# A minibinder against the copper homeostasis protein CutC homolog

The target, a CutC homolog from Ecdysozoa (possibly a single domain of it): MSARLEICVDSYESAVNAVNGGANQLEVCSALTLGGLTPSIGLVRRLRASYPNMPLFVLIRPRNGDFIYTKEEVDVMLEDLRVMKSIGVAGFVFGIMNK

The starting binder, 78 residues long: MKKIYFFQFPASKFLIDDMPVKLIAPVITDDREAALAYGRERGAQVWEGDPDDEPALADRLPPDGFPAEPWELIDIDR

In silico complex, binder last:
Amino acid sequence: MSARLEICVDSYESAVNAVNGGANQLEVCSALTLGGLTPSIGLVRRLRASYPNMPLFVLIRPRNGDFIYTKEEVDVMLEDLRVMKSIGVAGFVFGIMNK
Amino acid sequence: MKKIYFFQFPASKFLIDDMPVKLIAPVITDDREAALAYGRERGAQVWEGDPDDEPALADRLPPDGFPAEPWELIDIDR
């Protein structure tokens, strides 16, 4: 059986359910009903502390809508990425598309 | 019937600030077999959505716009 199961979660409770359901990796976001946005630092810190061996991939998406970002929006995304890097996450998820 | 297919590419292909990044690219197409083949060829996870649920994306996507190298679409200083 394939061992790699990544589950997308947007709350502490959904992350607990995903881990109990056998997730090997979590994609962490907020507002899944909007397709996912950048999660709070608080959520990521708590999951990192609670599951130190669980790789966390953090969605970096500053707003709803398309994936064509302005320079200012990219700066926000990079700021968020660097903060999450300092927490010790395993990587990130970005949306992209042709301009 | 056209659908939006989302392709999540492995993190091994792309780094930002030395961190692995999984890129997600949307493609609108009515050719399901082409979408599945494209994802398989690139090791991408694929799922489909309804254009009516993603109007901002659907409005901006050209039909059959499969990117040759998705990471080439990024205009982000790394």
């Amino acid at each position: 059986m394939s061992a790699r199961l990544e589950i997308c979660v947007d709350s502490y409770e959904s992350a607990v359910n995903a881990v109990n359901g056998g997730a090997n990796q979590l994609e962490v976001c907020s507002a899944l009903t909007l397709g996912g946005l950048t999660p709070s630092i608080g959520l990521v810190r708590r999951l990192r502390a609670s599951y130190p061996n669980m790789p966390l991939f953090v969605l970096i998406r500053p707003r709803n809508g398309d994936f064509i970002y302005t320079k200012e929006e990219v700066d926000v995304m990079l700021e968020d990425l660097r903060v999450m890097k300092s927490i010790g996450v395993a990587g990130f998820v970005f949306g992209i598309m042709n301009k | 019937m056209k659908k939006i297919y989302f392709f999540q590419f492995p993190a091994s292909k792309f780094l930002i600030d030395d961190m692995p990044v999984k890129l997600i690219a949307p493609v609108i197409t009515d050719d399901r077999e082409a979408a599945l083949a494209y994802g398989r060829e690139r090791g991408a996870q694929v799922w489909e959505g309804d254009p009516d649920d993603e109007p901002a994306l659907a409005d901006r996507l050209p039909p059959d716009g499969f990117p040759a190298e998705p990471w080439e679409l990024i205009d982000i200083d790394r």

The site centred on the target's G91–G95 strand and the loop after it. The binder's third strand lay alongside, making backbone hydrogen bonds from P20, K22 and I24 to target F92, F94 and I96. Binder loops met the target helix bearing L81 and K85, while the binder's second helix reached target D66 and F67. All structures and outcomes here were computed, and none was tested by experiment.

Each mutant was made from the incumbent, the best design up to that point, and compared with it. Mutations always refer to the binder.

## The paired strand

With M19L + K22Y + I24D, predicted binding fell sharply, and the starting design remained the incumbent. No reliable pose emerged, so the new contacts could not be read. K22 had formed a salt bridge with target E6, and I24 had rested on target V93. Removing that charge pair while putting a carboxylate against a hydrophobic side chain would plausibly be costly.

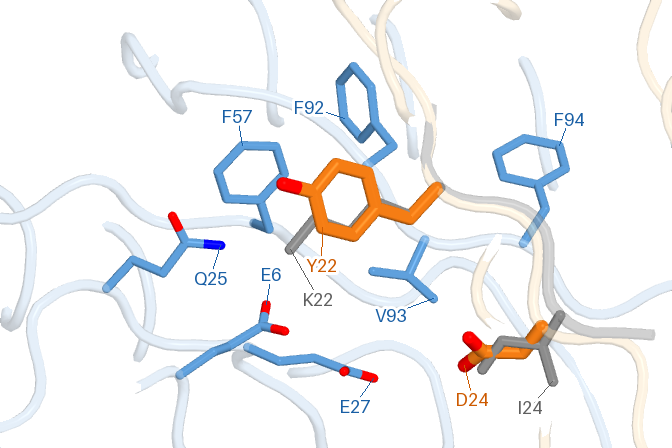
K22Y and I24D near target E6, F57 and V93, with old side chains in gray, new ones in orange and target residues in blue. Throughout, dashed lines are the polar contacts of just the one model drawn; the description keeps to bonds found in a majority of the models.

On adopting A25L + E54Q + A56E, the binder was expected to hold the target more tightly, and this mutant became the incumbent. A25 had touched only target I96, whereas leucine also reached M97, although binder P26 and L57 let go of that methionine. Q54 and E56 merely grazed the target. The added nonpolar contact at position 25 was the likeliest explanation, but it was not tested alone.

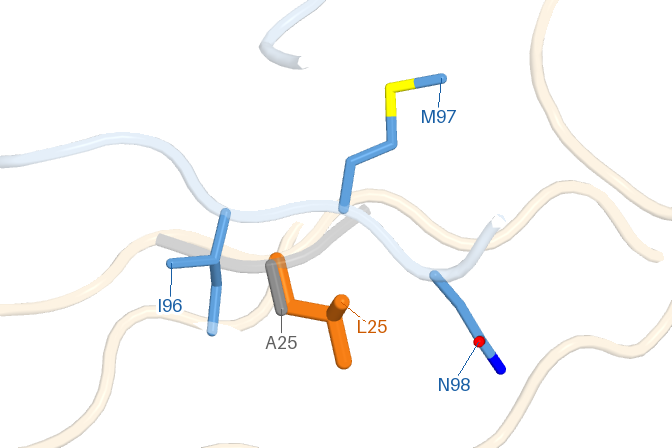
A25L beside target I96, M97 and N98.

## The flanking loops and the start of the strand

D17E + D53E was probably a neutral change, by the prediction, and was not kept. D17 had formed salt bridges with target R82 and K85. The longer glutamate packed against R82 and kept that bridge and the backbone hydrogen bond to K85, but gave up the K85 bridge. Position 53 made no lasting contact in either form.

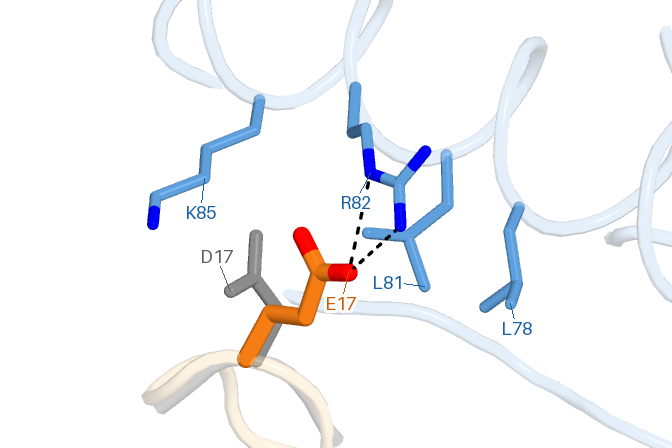
D17E with target L78, L81, R82 and K85.

The computed outcome of P62D + L73G was a loss of binding, and the incumbent stood. P62 had leaned on target N98 and K99, but aspartate found no steady partner. G73 replaced leucine's packing on N98 with a backbone hydrogen bond. Binder L23 and L25 also came off target I96, and I24 lost its backbone bond there, suggesting that these loops helped hold down the end of the paired strand.

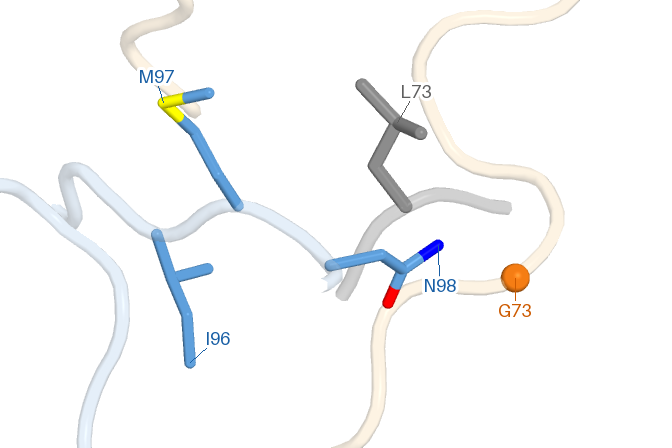
L73G next to target I96, M97 and N98.

Modelled binding deteriorated badly after P20H + V21Y, which was discarded. Locally, little looked amiss: H20 kept the backbone bond to target F92 and added contact with F57, while Y21 met F92 and F94 as valine had. However, binder I16 lost target L81 and F94, and binder I76 lost target L78. The bulkier pair may have pushed its neighbours off this hydrophobic surface.

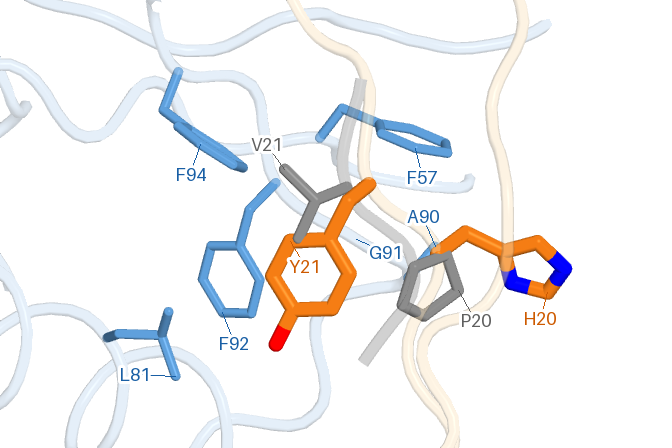
P20H and V21Y among target F57, L81, F92 and F94.

The model put binding higher after D17E + D53E + I74F, making this the incumbent. E17 and E53 behaved as they had before. I74 had touched only target I96, while phenylalanine spanned both F94 and I96. Since the other two mutations had been neutral together, the gain could be assigned to I74F, presumably because the ring covered more nonpolar surface.

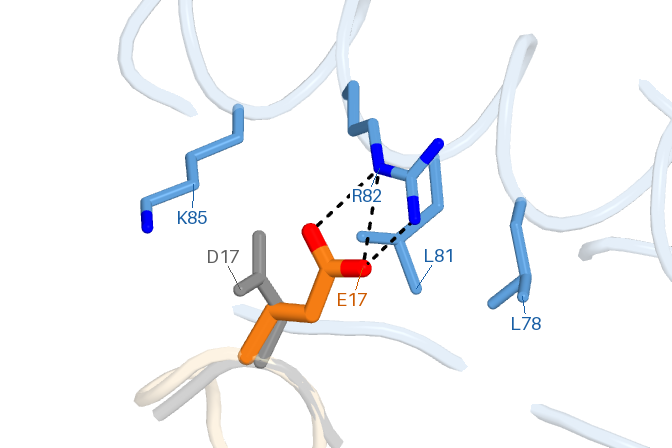
D17E facing target L81, R82 and K85.

With Q8Y + L61N + P62V, the target was predicted to be held far more weakly, so the mutant was dropped. Q8 had hydrogen-bonded to target E6, and tyrosine made no stable contact in its place. L61 had packed against target M97, but the polar asparagine only brushed K99. V62 sat loosely where proline had packed, and binder G65 lost its backbone bond to target N98.

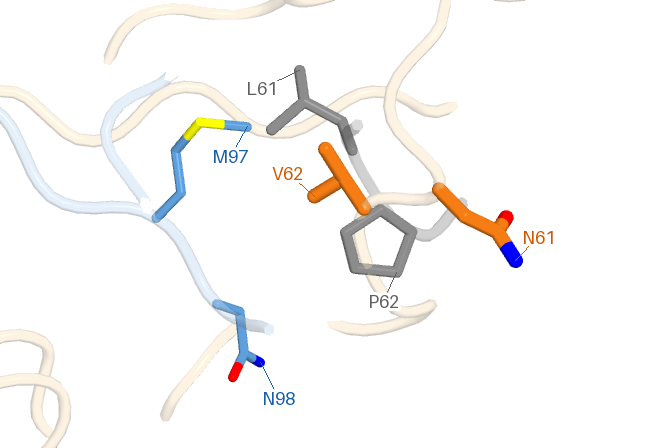
P62V and L61N near target M97 and N98, with the old binder superposed on the new pose.

M19R + W71E came out of the calculation as probably a better binder and took over as incumbent. Like methionine, R19 packed on target K85 and F92, but it exchanged packing on V89 for a hydrogen bond to that residue's backbone. Its charge lay close to that of K85, a repulsion perhaps offset by binder E17, which now formed a salt bridge with that lysine. Position 71 had no steady target contact before or after, though a contribution from W71E could not be excluded.

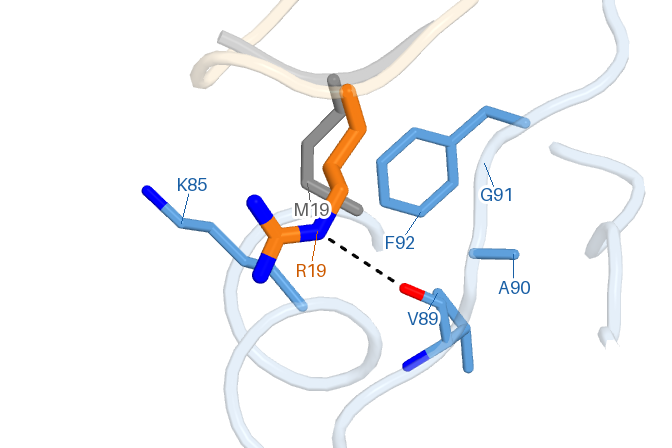
M19R alongside target K85, V89 and F92.

## The strand's side chains and their neighbours

L25V + L57Q + P62A led to a large predicted loss of binding and was set aside. Valine scarcely reached target I96, where leucine had covered I96 and M97, and A62 gave up proline's hold on target N98 and K99. Q57 stayed on target D66 and added a hydrogen bond to the backbone of target G65. That bond apparently could not make up for the thinner packing along the target's I96–K99 loop.

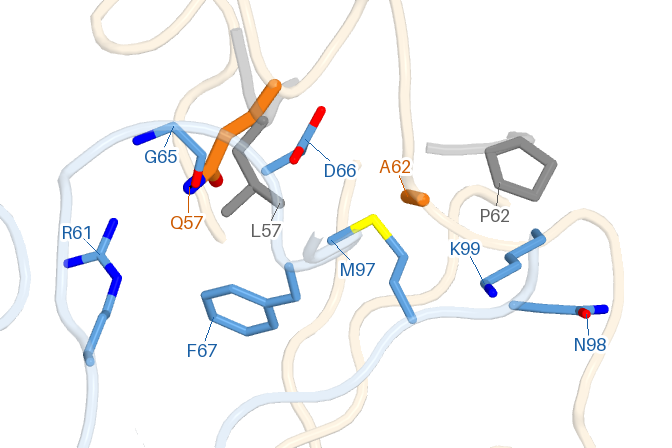
L57Q and P62A with target G65, D66, M97, N98 and K99.

Computed binding was much poorer after I24V + I76D, leaving the incumbent in place. V24 preserved the backbone bonds to target F94 and I96 but no longer packed on V93. I76 had nestled against target V74, M77 and F94, a greasy patch with little to offer a carboxylate, and aspartate made no lasting contact there. Both mutations removed hydrophobic packing, so either could have been responsible.

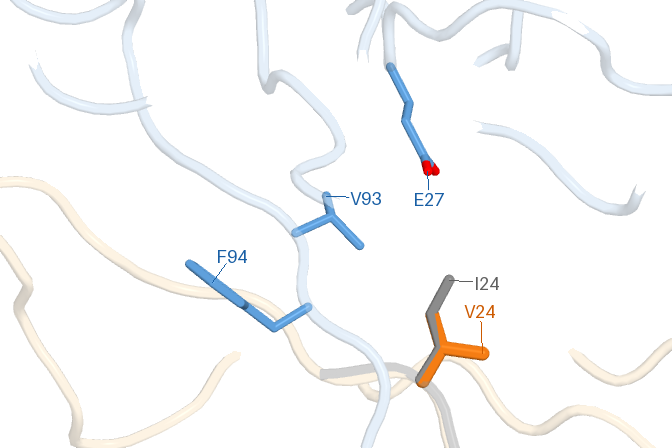
I24V near target E27, V93 and F94.

According to the model, binding dropped steeply with K22Q + L25V + L73V, and it was not carried forward. Q22 retained the strand pairing but reduced the salt bridge with target E6 to a hydrogen bond. V25 lost target M97, while V73 kept the same partners as leucine. Binder P62 and G65 also detached from target N98, so the cost may have been spread across the interface.

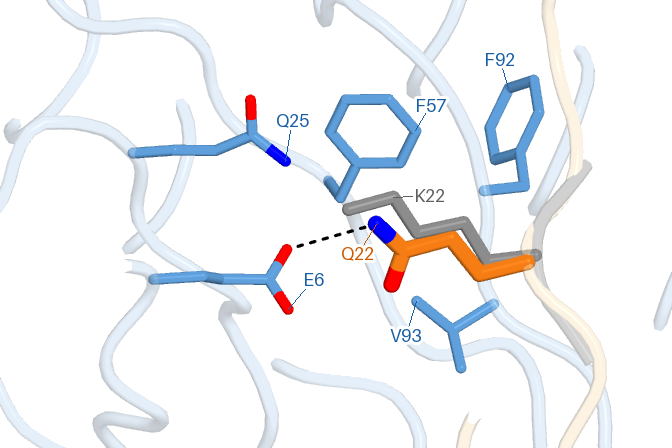
K22Q with target E6, F57 and V93.

Had I24R + P26M + L61Y been adopted, the expected hold on the target would have been far weaker; the incumbent stayed. The mutant could not be placed with confidence. The original residues had all made nonpolar contacts: I24 with target V93, P26 with target F67 and M97, and L61 with M97. Larger replacements, especially a charged one in mid-strand, may not have fitted.

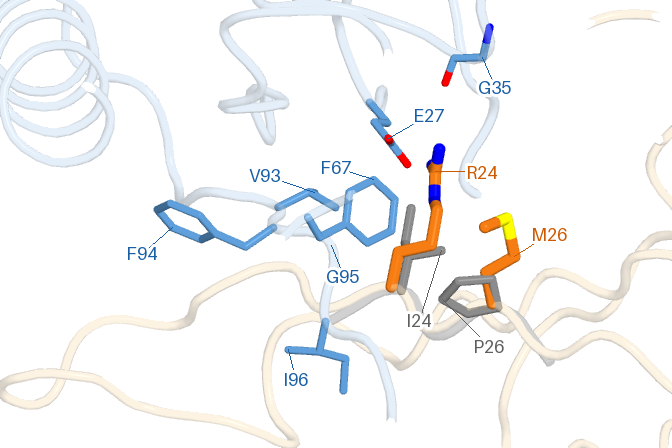
I24R and P26M near target F67, V93 and I96, with the mutant superposed on the earlier design's pose.

The prediction marked K22W + P26S as probably a much worse binder, and it was rejected. Again there was no trustworthy pose. Tryptophan could not reproduce lysine's salt bridge with target E6, and serine offered little to the nonpolar target residues F67 and M97, but these were only chemical expectations.

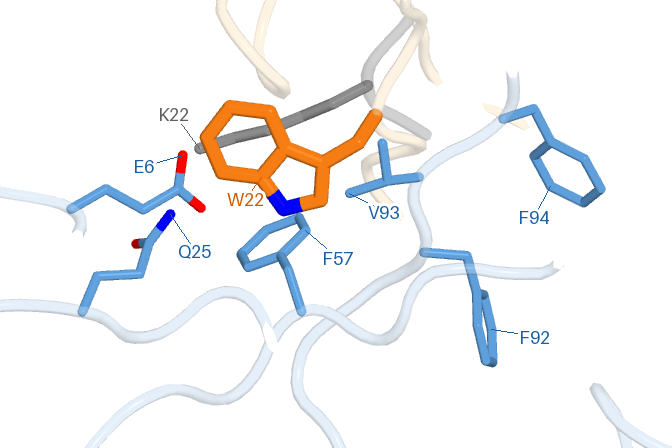
K22W near target E6, F57 and V93, with the mutant overlaid on the earlier design's pose.

I16V + I24L + L25A produced no real change in predicted binding, and the incumbent was retained. V16 kept target F94 but lost L81, and A25 kept target I96 but lost M97. L24 maintained the backbone pairing while moving its side-chain contact from target V93 to L59. Binder F6 newly packed on target L34 and G35, which may have compensated. In this combination, at least, leucine at position 25 was dispensable.

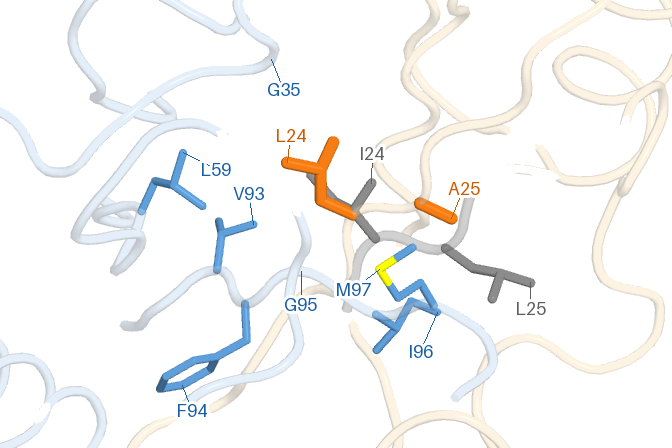
I24L and L25A with target L59, V93, I96 and M97.

## The edges of the interface

Binding in the model declined after Q8M + R19F, so neither mutation was kept. Q8 had hydrogen-bonded to target E6 and E27, whereas methionine simply packed on target C8, E27 and V93. F19 lay against target K85, G91 and F92, relieving the charge repulsion but forfeiting the bond to the V89 backbone. The lost hydrogen bonds seemed to be worth more than the added packing.

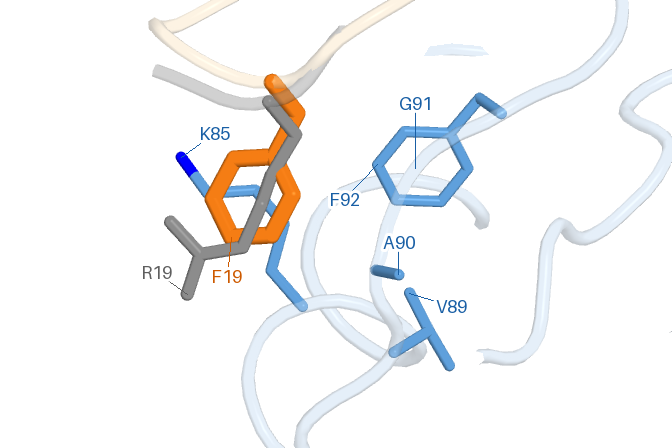
R19F beside target K85, V89, G91 and F92.

Predicted binding moved far downward with R19I + E56Y + P67L, and the incumbent was unchanged. Isoleucine packed much as phenylalanine had and likewise could not bond to target V89. Binder E17 also lost its packing on target L81, R82 and K85. Positions 56 and 67 had been marginal, and Y56 only skimmed target G65 while L67 made no steady contact. Disturbance around position 19 was plausible, though the contacts did not fully explain so large a drop.

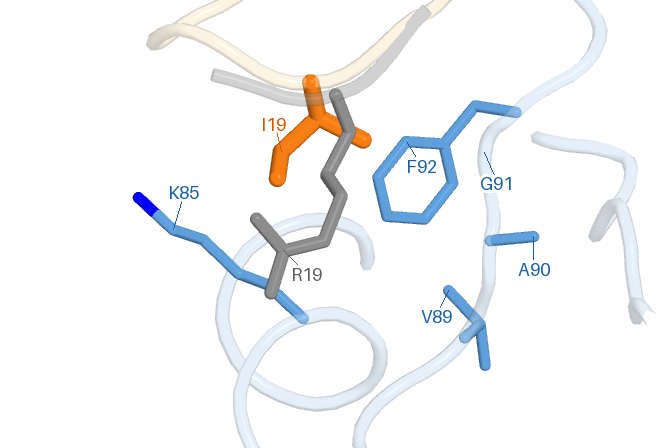
R19I against target K85, G91 and F92.

The binder was expected to grip much more weakly with L57A + R60P + F74A, which was passed over. L57 and R60 had both packed on target D66, with the arginine forming a salt bridge. A57 hardly reached it, and P60 lost contact and may also have distorted the binder's helix. A74 only brushed target F94 and I96, in keeping with the earlier benefit of a ring there.

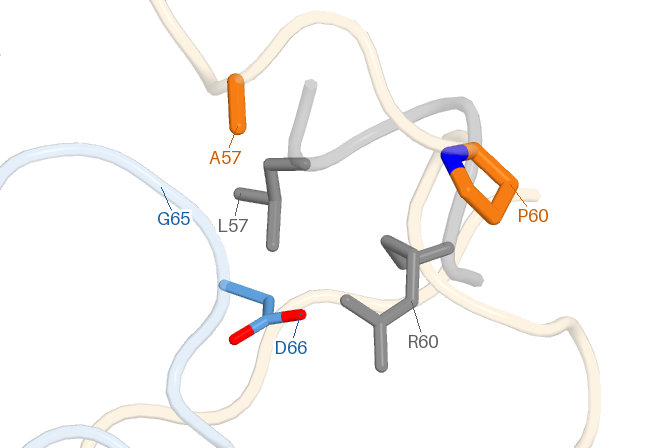
L57A and R60P by target G65 and D66, with the old binder superposed on the new pose.

L23M + F74I + I76F was judged computationally to be a far poorer binder and was not taken up. M23 added target F94 to leucine's contact with I96, but I74 lost F94 and only grazed I96. F76 made no stable contact with the patch that isoleucine had filled. Exchanging the ring and the branched side chain between these positions suggested that shape mattered as well as hydrophobicity.

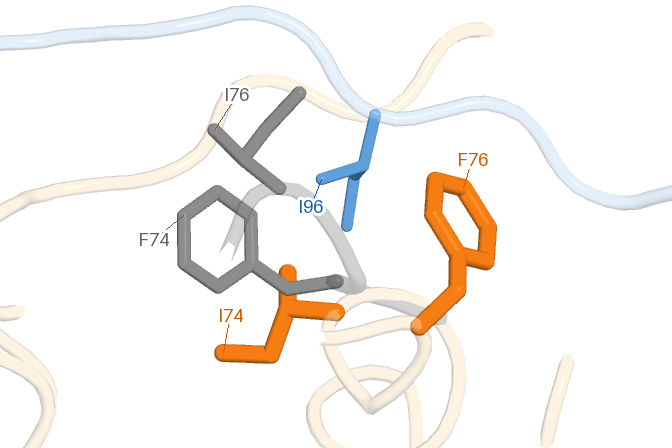
I76F and F74I with target I96, the old binder laid over the new pose.

The modelled result of K22Y + I76A was a loss of binding, and the incumbent held. Y22 kept the backbone pairing and the packing on target F57, but had no salt bridge to E6. A76 no longer reached target V74, M77 or F94. Tyrosine at position 22 was thus compatible with a pose, hinting that I24D had contributed to the first mutant's collapse, although the backgrounds differed.

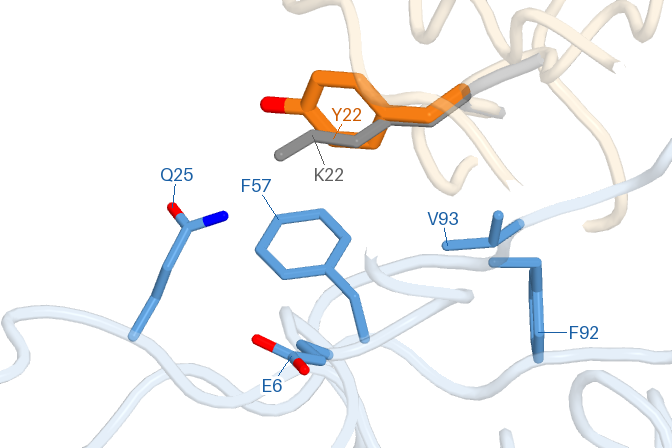
K22Y near target E6, F57 and F92.

## What the target wants

The best design came from M19R + W71E, on top of A25L + E54Q + A56E and D17E + D53E + I74F. It was predicted to bind far better than the start, with a confidently modelled interface.

Its sequence: MKKIYFFQFPASKFLIEDRPVKLILPVITDDREAALAYGRERGAQVWEGDPDEQPELADRLPPDGFPAEPEELFDIDR

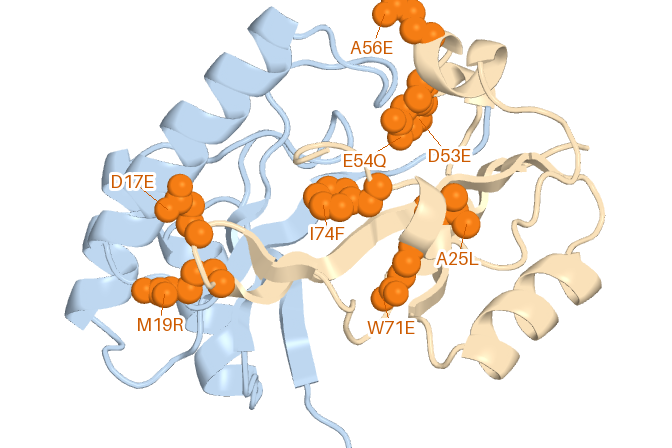
The whole final complex, with the target in pale blue, the binder in pale orange and side chains that differ from the start as orange spheres.

The predictions favored a binder strand paired through positions 20, 22 and 24 with target F92, F94 and I96, surrounded by well-fitted nonpolar side chains. These included isoleucine or leucine at 24, phenylalanine at 74 over target F94 and I96, and isoleucine at 76 against target V74, M77 and F94. Binder L25, P26, L61, P62 and L73 covered the target's I96–K99 loop, though alanine at 25 was tolerated in one combination.

Around that core, they favored polar side chains with specific partners: K22 for target E6, Q8 for target E6 and E27, R60 for target D66, an acid at 17 for target R82 and K85, and R19 for the target V89 backbone.

They disfavored charge at 24 or 76, extra bulk at 20 and 21, small residues at 74 or 76, and replacement of K22 or P62. Most of these preferences were inferred from mutations made together, and the clearest support for any single one was for phenylalanine at 74.